The starting design was a 63-residue minibinder that lay against a Staphylococcus nucleotidyl transferase through two strands and a helix. All structures and binding effects described here were computed, and none was measured.

Target sequence: MVSYIFLLCNRTQTEINIYIIKEDIPLGTAGPLSLLKNVDDDLIVINGDILTDVNFKDFYQFYNKNDSLVTILTIPLTTSIPFGVLTVNENQNITMIEEKPKIKNYISGGCYIFNKEIIKKVPKNKNLKMTDFLEKLINDNISISSYVHNGVWIDAGTWEDLKKAKSIFL

Starting binder sequence: MVVVEAGLDGVIITFNYLQDPDVDVDDDDTEEDILRKKREKRARQKETLPIQLRLLFKQLRNQ

The binder's first strand paired with target N17, Y19 and I21, and its second ran along target D42 to G48. Its helix reached from target W159 and L162, past L51, to I16 and I18. Each edit was made to the incumbent, the best binder so far.

## Step 1: T14→L

Binder T14, in the second strand, touched target L43 and formed backbone hydrogen bonds with I44 and I46. T14→L was notable for leaving predicted binding about where it was. Leucine kept the pairing and also reached target L36 and V45, but the added packing brought no evident benefit, and the edit was not kept.

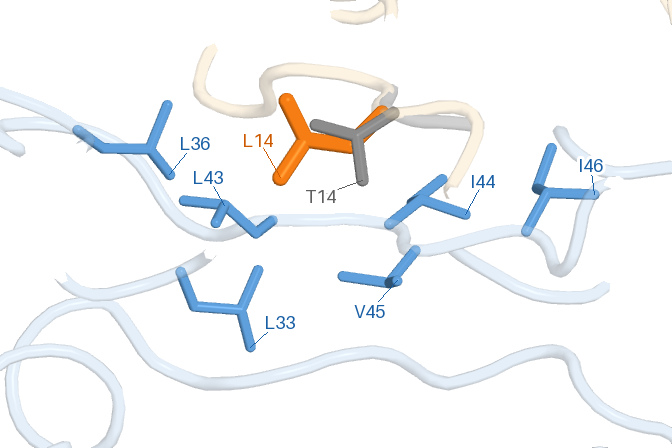
T14→L, with the old side chain in gray, the new one in orange and target L33, L36 and L43 to I46 in blue. In every panel, a dashed line is a polar contact in that particular model; only those that persist from model to model count as bonds in the text.

## Step 2: E47→P

Binder E47, in the helix, lay against target W159 and L162 and formed a salt bridge with K166. In predicted binding, E47→P made the binder far inferior to the incumbent. No reliable pose emerged. Proline lacks both the charge and the amide hydrogen needed within a helix, so it probably disturbed the fold as well as the contacts.

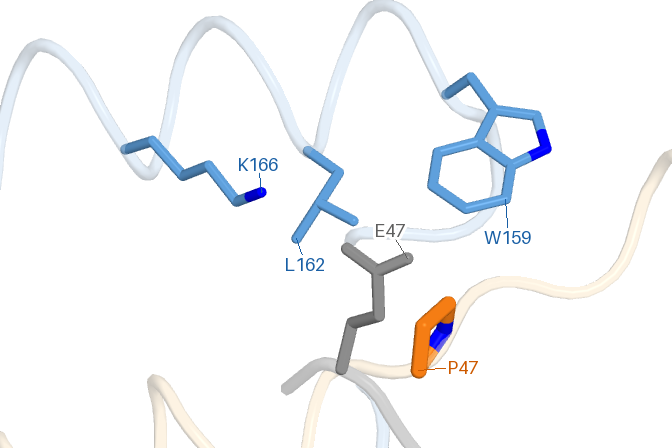
E47→P beside target W159, L162 and K166.

## Step 3: R54→H

Binder R54, further along the helix, rested on target L170. Modelled binding after R54→H remained comparable, and the incumbent stood. Histidine touched the same leucine, suggesting that this contact did not require arginine's length or charge.

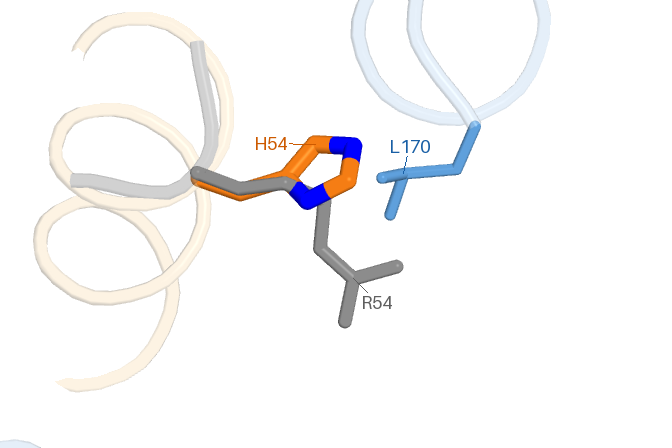
R54→H beside target L170.

## Step 4: F57→R

Binder F57, late in the helix, sat against target T12, I16 and I18. F57→R was of interest because it hardly moved predicted binding. Arginine, which was not adopted, found no stable partner, so the ring's contacts apparently contributed little in this design.

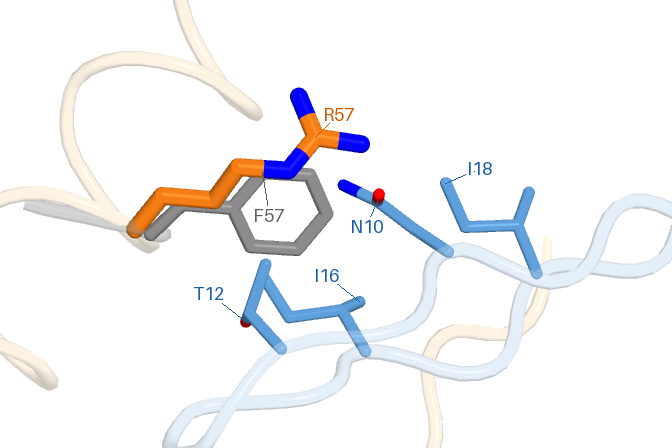
F57→R with target N10, T12, I16 and I18.

## Step 5: L49→M

Binder L49, in the helix, had no consistent contact with the target. L49→M put the binder on par with the incumbent in computed binding and was set aside. Methionine only grazed target G48, and one flexible hydrophobic side chain seemed able to stand in for another.

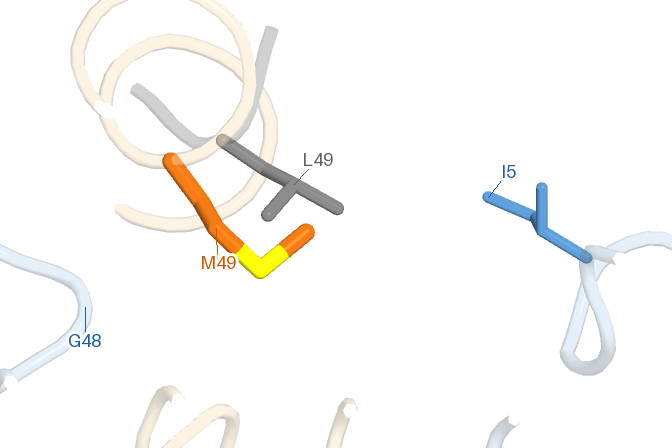
L49→M with target I5 and G48.

## Step 6: G7→P

Binder G7, in the first strand, made no lasting contact with the target. Predicted binding after G7→P improved, and this variant became the incumbent. Proline merely brushed target E15 and I16, too lightly to explain the gain. Replacing a very flexible glycine may have steadied the strand.

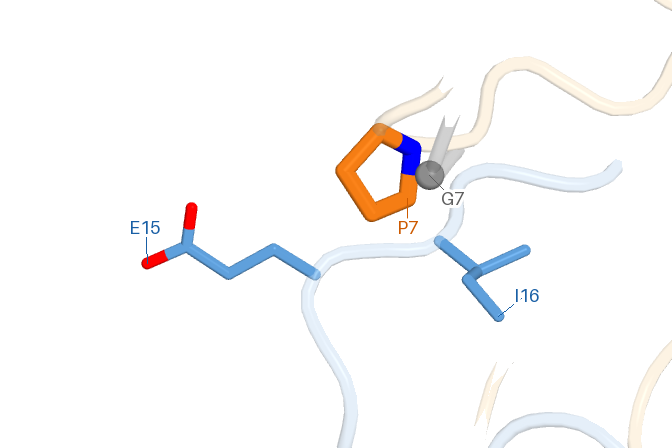
G7→P beside target E15 and I16.

## Step 7: L49→E

The next edit returned to binder L49, which had shown no regular target partner. L49→E was instructive because it severely impaired predicted binding. The binder could not be placed with confidence, so contacts offered no explanation. Since methionine had been tolerated, the likely cost was a charge in largely nonpolar surroundings.

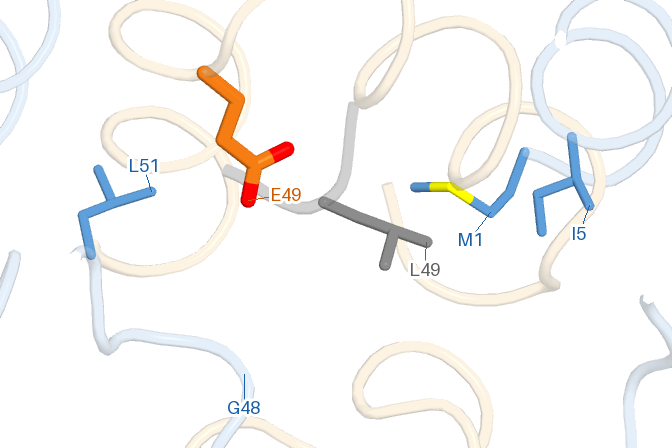
L49→E laid onto the earlier design's pose, with target M1, I5, G48 and L51.

## Step 8: N16→V

Binder N16, in the second strand, hydrogen-bonded to the backbone of target T29 and paired with I46 and G48. In predicted binding, N16→V made the binder far superior to the incumbent, and it was carried forward with G7→P.

Valine settled among target L33, L36, L43 and V45, and the strand's pairing slipped by two residues. Binder T14 now paired with target D42 and I44, binder V16 with target I44 and I46, and binder L18 with target I46 and G48. The gain probably came from this new register, which seated a strand-favoring, β-branched hydrophobic residue in a nonpolar patch.

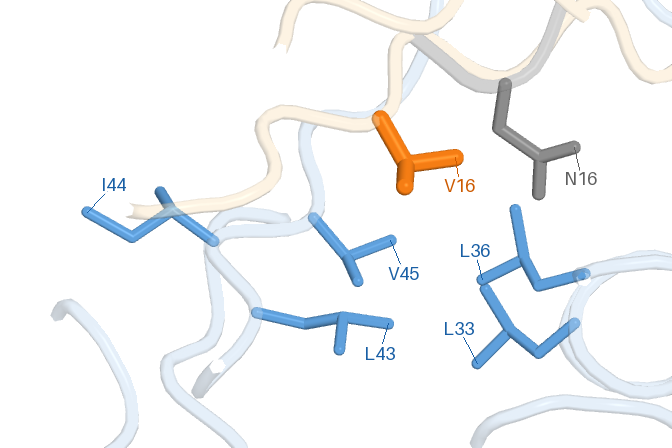
N16→V, with the old binder laid onto the new pose, among target L33, L36 and L43 to V45.

## Step 9: T14→L

Binder T14 now hydrogen-bonded to target D41, touched L43 and paired with D42 and I44. Modelled binding after T14→L deteriorated sharply. The pose shifted as leucine claimed target L36, L43 and V45 and paired with I44 and I46, the place binder V16 had held. Leucine presumably favored the original register, which was harmless in the starting design but here undid the new arrangement.

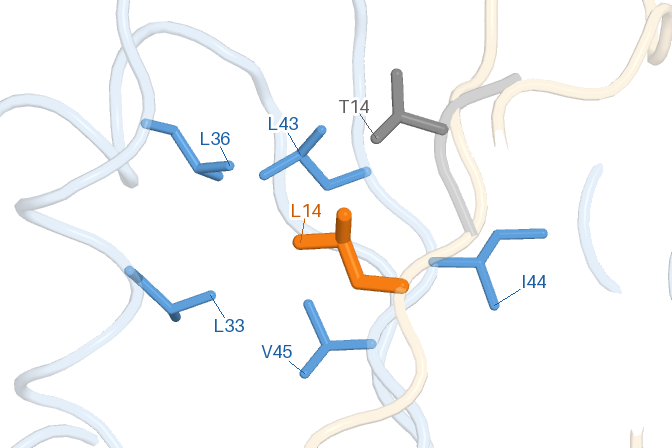
T14→L, with the old binder laid onto the new pose, among target L33, L36 and L43 to V45.

## Step 10: V11→K

Binder V11, at the start of the second strand, only skimmed target Y60. V11→K merited a look because it left predicted binding essentially unchanged. Lysine lay against target D41 and Y60, while binder D9 lost a salt bridge to target K57. Gains and losses may have cancelled, and valine was retained.

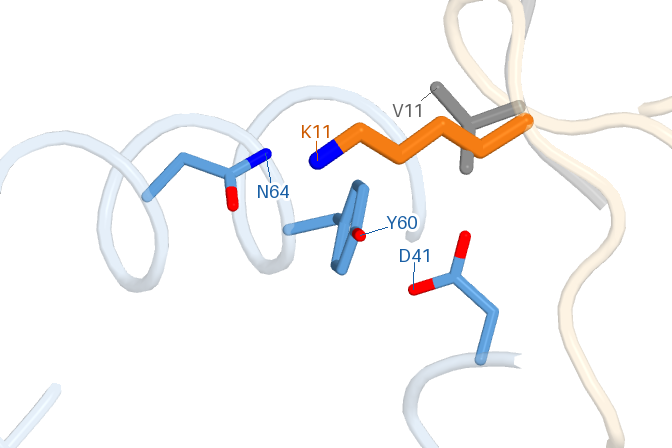
V11→K with target D41, Y60 and N64.

## Step 11: Q45→D

Binder Q45, in the helix, hydrogen-bonded to target D49. In expected binding, Q45→D left the binder level with the incumbent, which stayed. Aspartate made only glancing contact with target G48 and D49, so the hydrogen bond appeared dispensable.

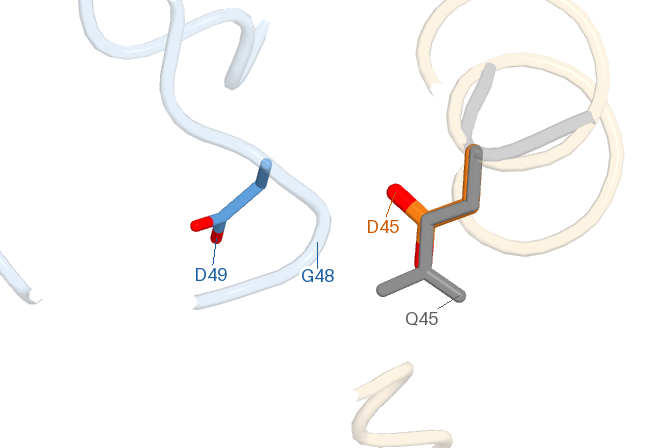
Q45→D beside target G48 and D49.

## Step 12: E5→K

Binder E5, in the first strand, paired with target N17, hydrogen-bonded to N17 and Y19, and leaned on the Y19 ring. Predicted binding after E5→K deteriorated greatly. Lysine instead formed a salt bridge with target D41, and binder V3 and A6 lost their packing against target I21 and I16, respectively. The new ion pair apparently could not make up for a loosened first strand.

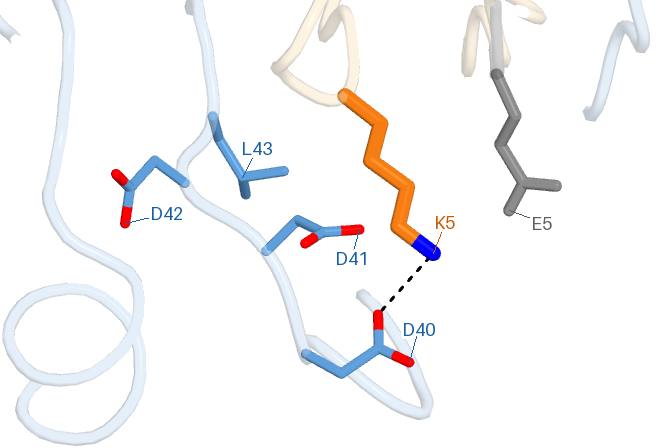
E5→K, with the old binder laid onto the new pose, near target D40 to L43.

## Step 13: L18→H

Binder L18, in the loop after the second strand, touched target V45 and paired with I46 and G48. L18→H was informative because it strongly impaired computed binding. Histidine gave up that pairing, hydrogen-bonded to target E23 and the G28 backbone, and met P32, while binder V16 lost target L33. The polar ring probably drew this segment away from the strand pairing.

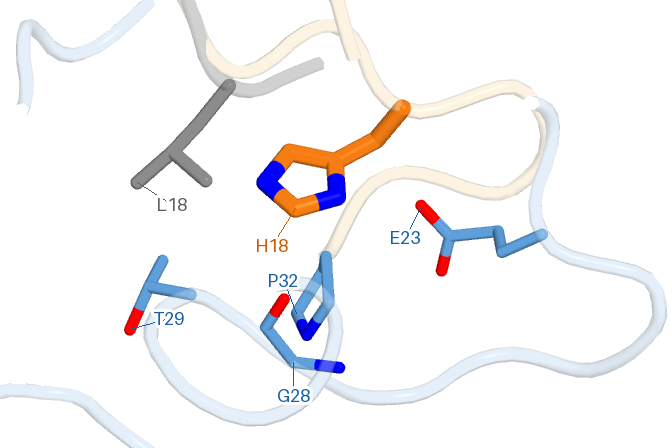
L18→H, with the old binder laid onto the new pose, near target E23, G28, T29 and P32.

## Step 14: E5→F

Binder E5 still held its hydrogen bonds to target N17 and Y19. E5→F left the binder far below the incumbent in predicted binding. Phenylalanine found no steady partner, the pose moved, and binder M1 lost its backbone pairing with target I21. Together with the lysine result, this suggested that glutamate's hydrogen bonds helped to align the first strand.

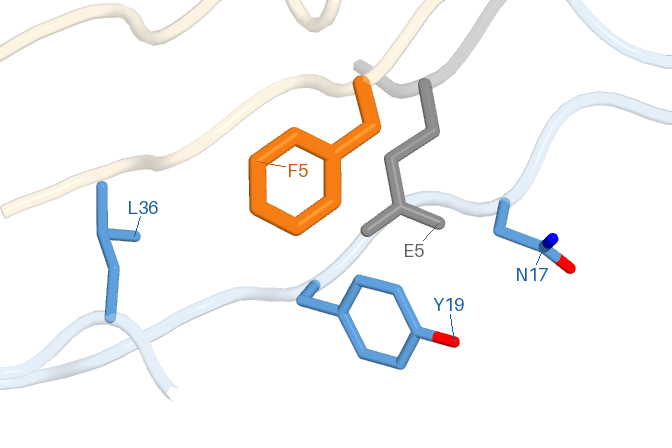
E5→F with target N17, Y19 and L36.

## Step 15: Q45→Y

Binder Q45, the hydrogen-bond partner of target D49, was next replaced by an aromatic residue. Modelled binding after Q45→Y remained comparable, and glutamine stayed. Tyrosine rested on target G48 and D49, while binder R44 lost its bond to the target A156 backbone. The position seemed tolerant of quite different side chains.

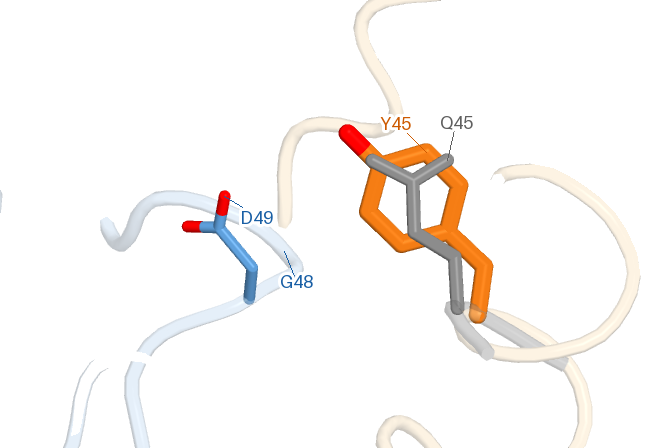
Q45→Y beside target G48 and D49.

## Step 16: P7→K

Binder P7 lay against target E15 in the incumbent. P7→K was worth noting because it scarcely altered predicted binding. Lysine just reached target T14 and was not kept. The earlier gain may therefore have owed more to removing glycine than to proline itself, although the two edits were made in different backgrounds.

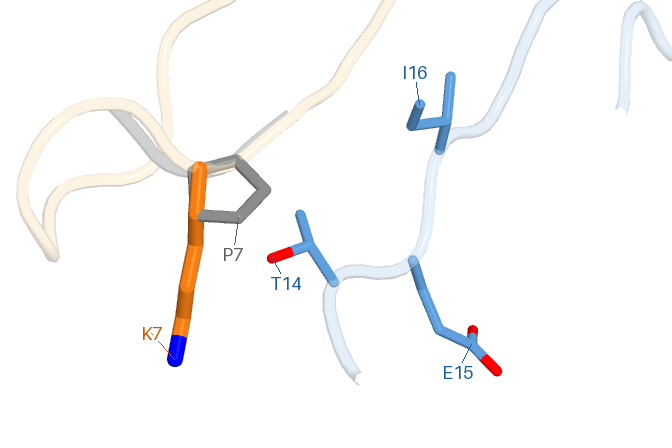
P7→K with target T14, E15 and I16.

## Step 17: D9→L

Binder D9, in the loop between the strands, formed a salt bridge with target K57 and a hydrogen bond with Q61. In predicted binding, D9→L made the binder much inferior to the incumbent. Leucine only grazed target Y60, the pose shifted, and binder L8 lost target F56 and K57. Binder I12 paired with target D42 again, as at the start, so aspartate's polar contacts had probably helped to hold the new register.

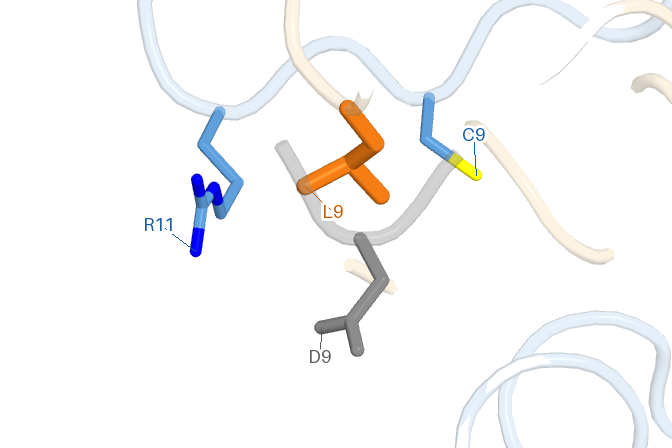
D9→L, with the old binder laid onto the new pose, shown with target C9 and R11.

## The resulting design

The best design overall was G7→P/N16→V, from step 8. Its predicted binding was far better than that of the starting design, and its interface was modelled with confidence.

Final binder sequence: MVVVEAPLDGVIITFVYLQDPDVDVDDDDTEEDILRKKREKRARQKETLPIQLRLLFKQLRNQ

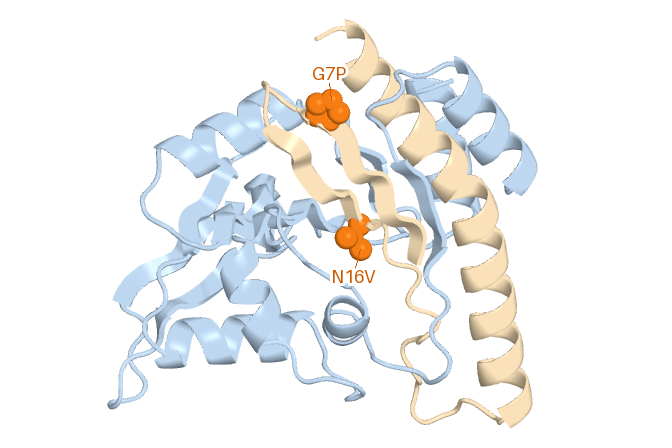
The final complex, with the target in pale blue, the binder in pale orange and the G7→P/N16→V side chains as orange spheres.

The predictions favored a binder that paired with both target strands and placed a compact hydrophobic residue, V16, against target L33, L36, L43 and V45. On either side, they preferred polar T14 to a leucine that could compete for that patch, and nonpolar L18 to histidine. They also favored acidic binder residues at position 5, facing target N17 and Y19, and at position 9, facing target K57 and Q61. At binder position 7, proline did better than glycine, and lysine later did about as well as proline.

In the helix, binder R44 and E47 covered target W159 and L162, and binder I51 met target L51, K166 and L170, although only E47 among these was edited. Binder positions 11, 45, 54 and 57 tolerated the replacements tried. The predictions argued against proline at binder position 47, a negative charge at 49, lysine or phenylalanine at 5, and leucine at 9.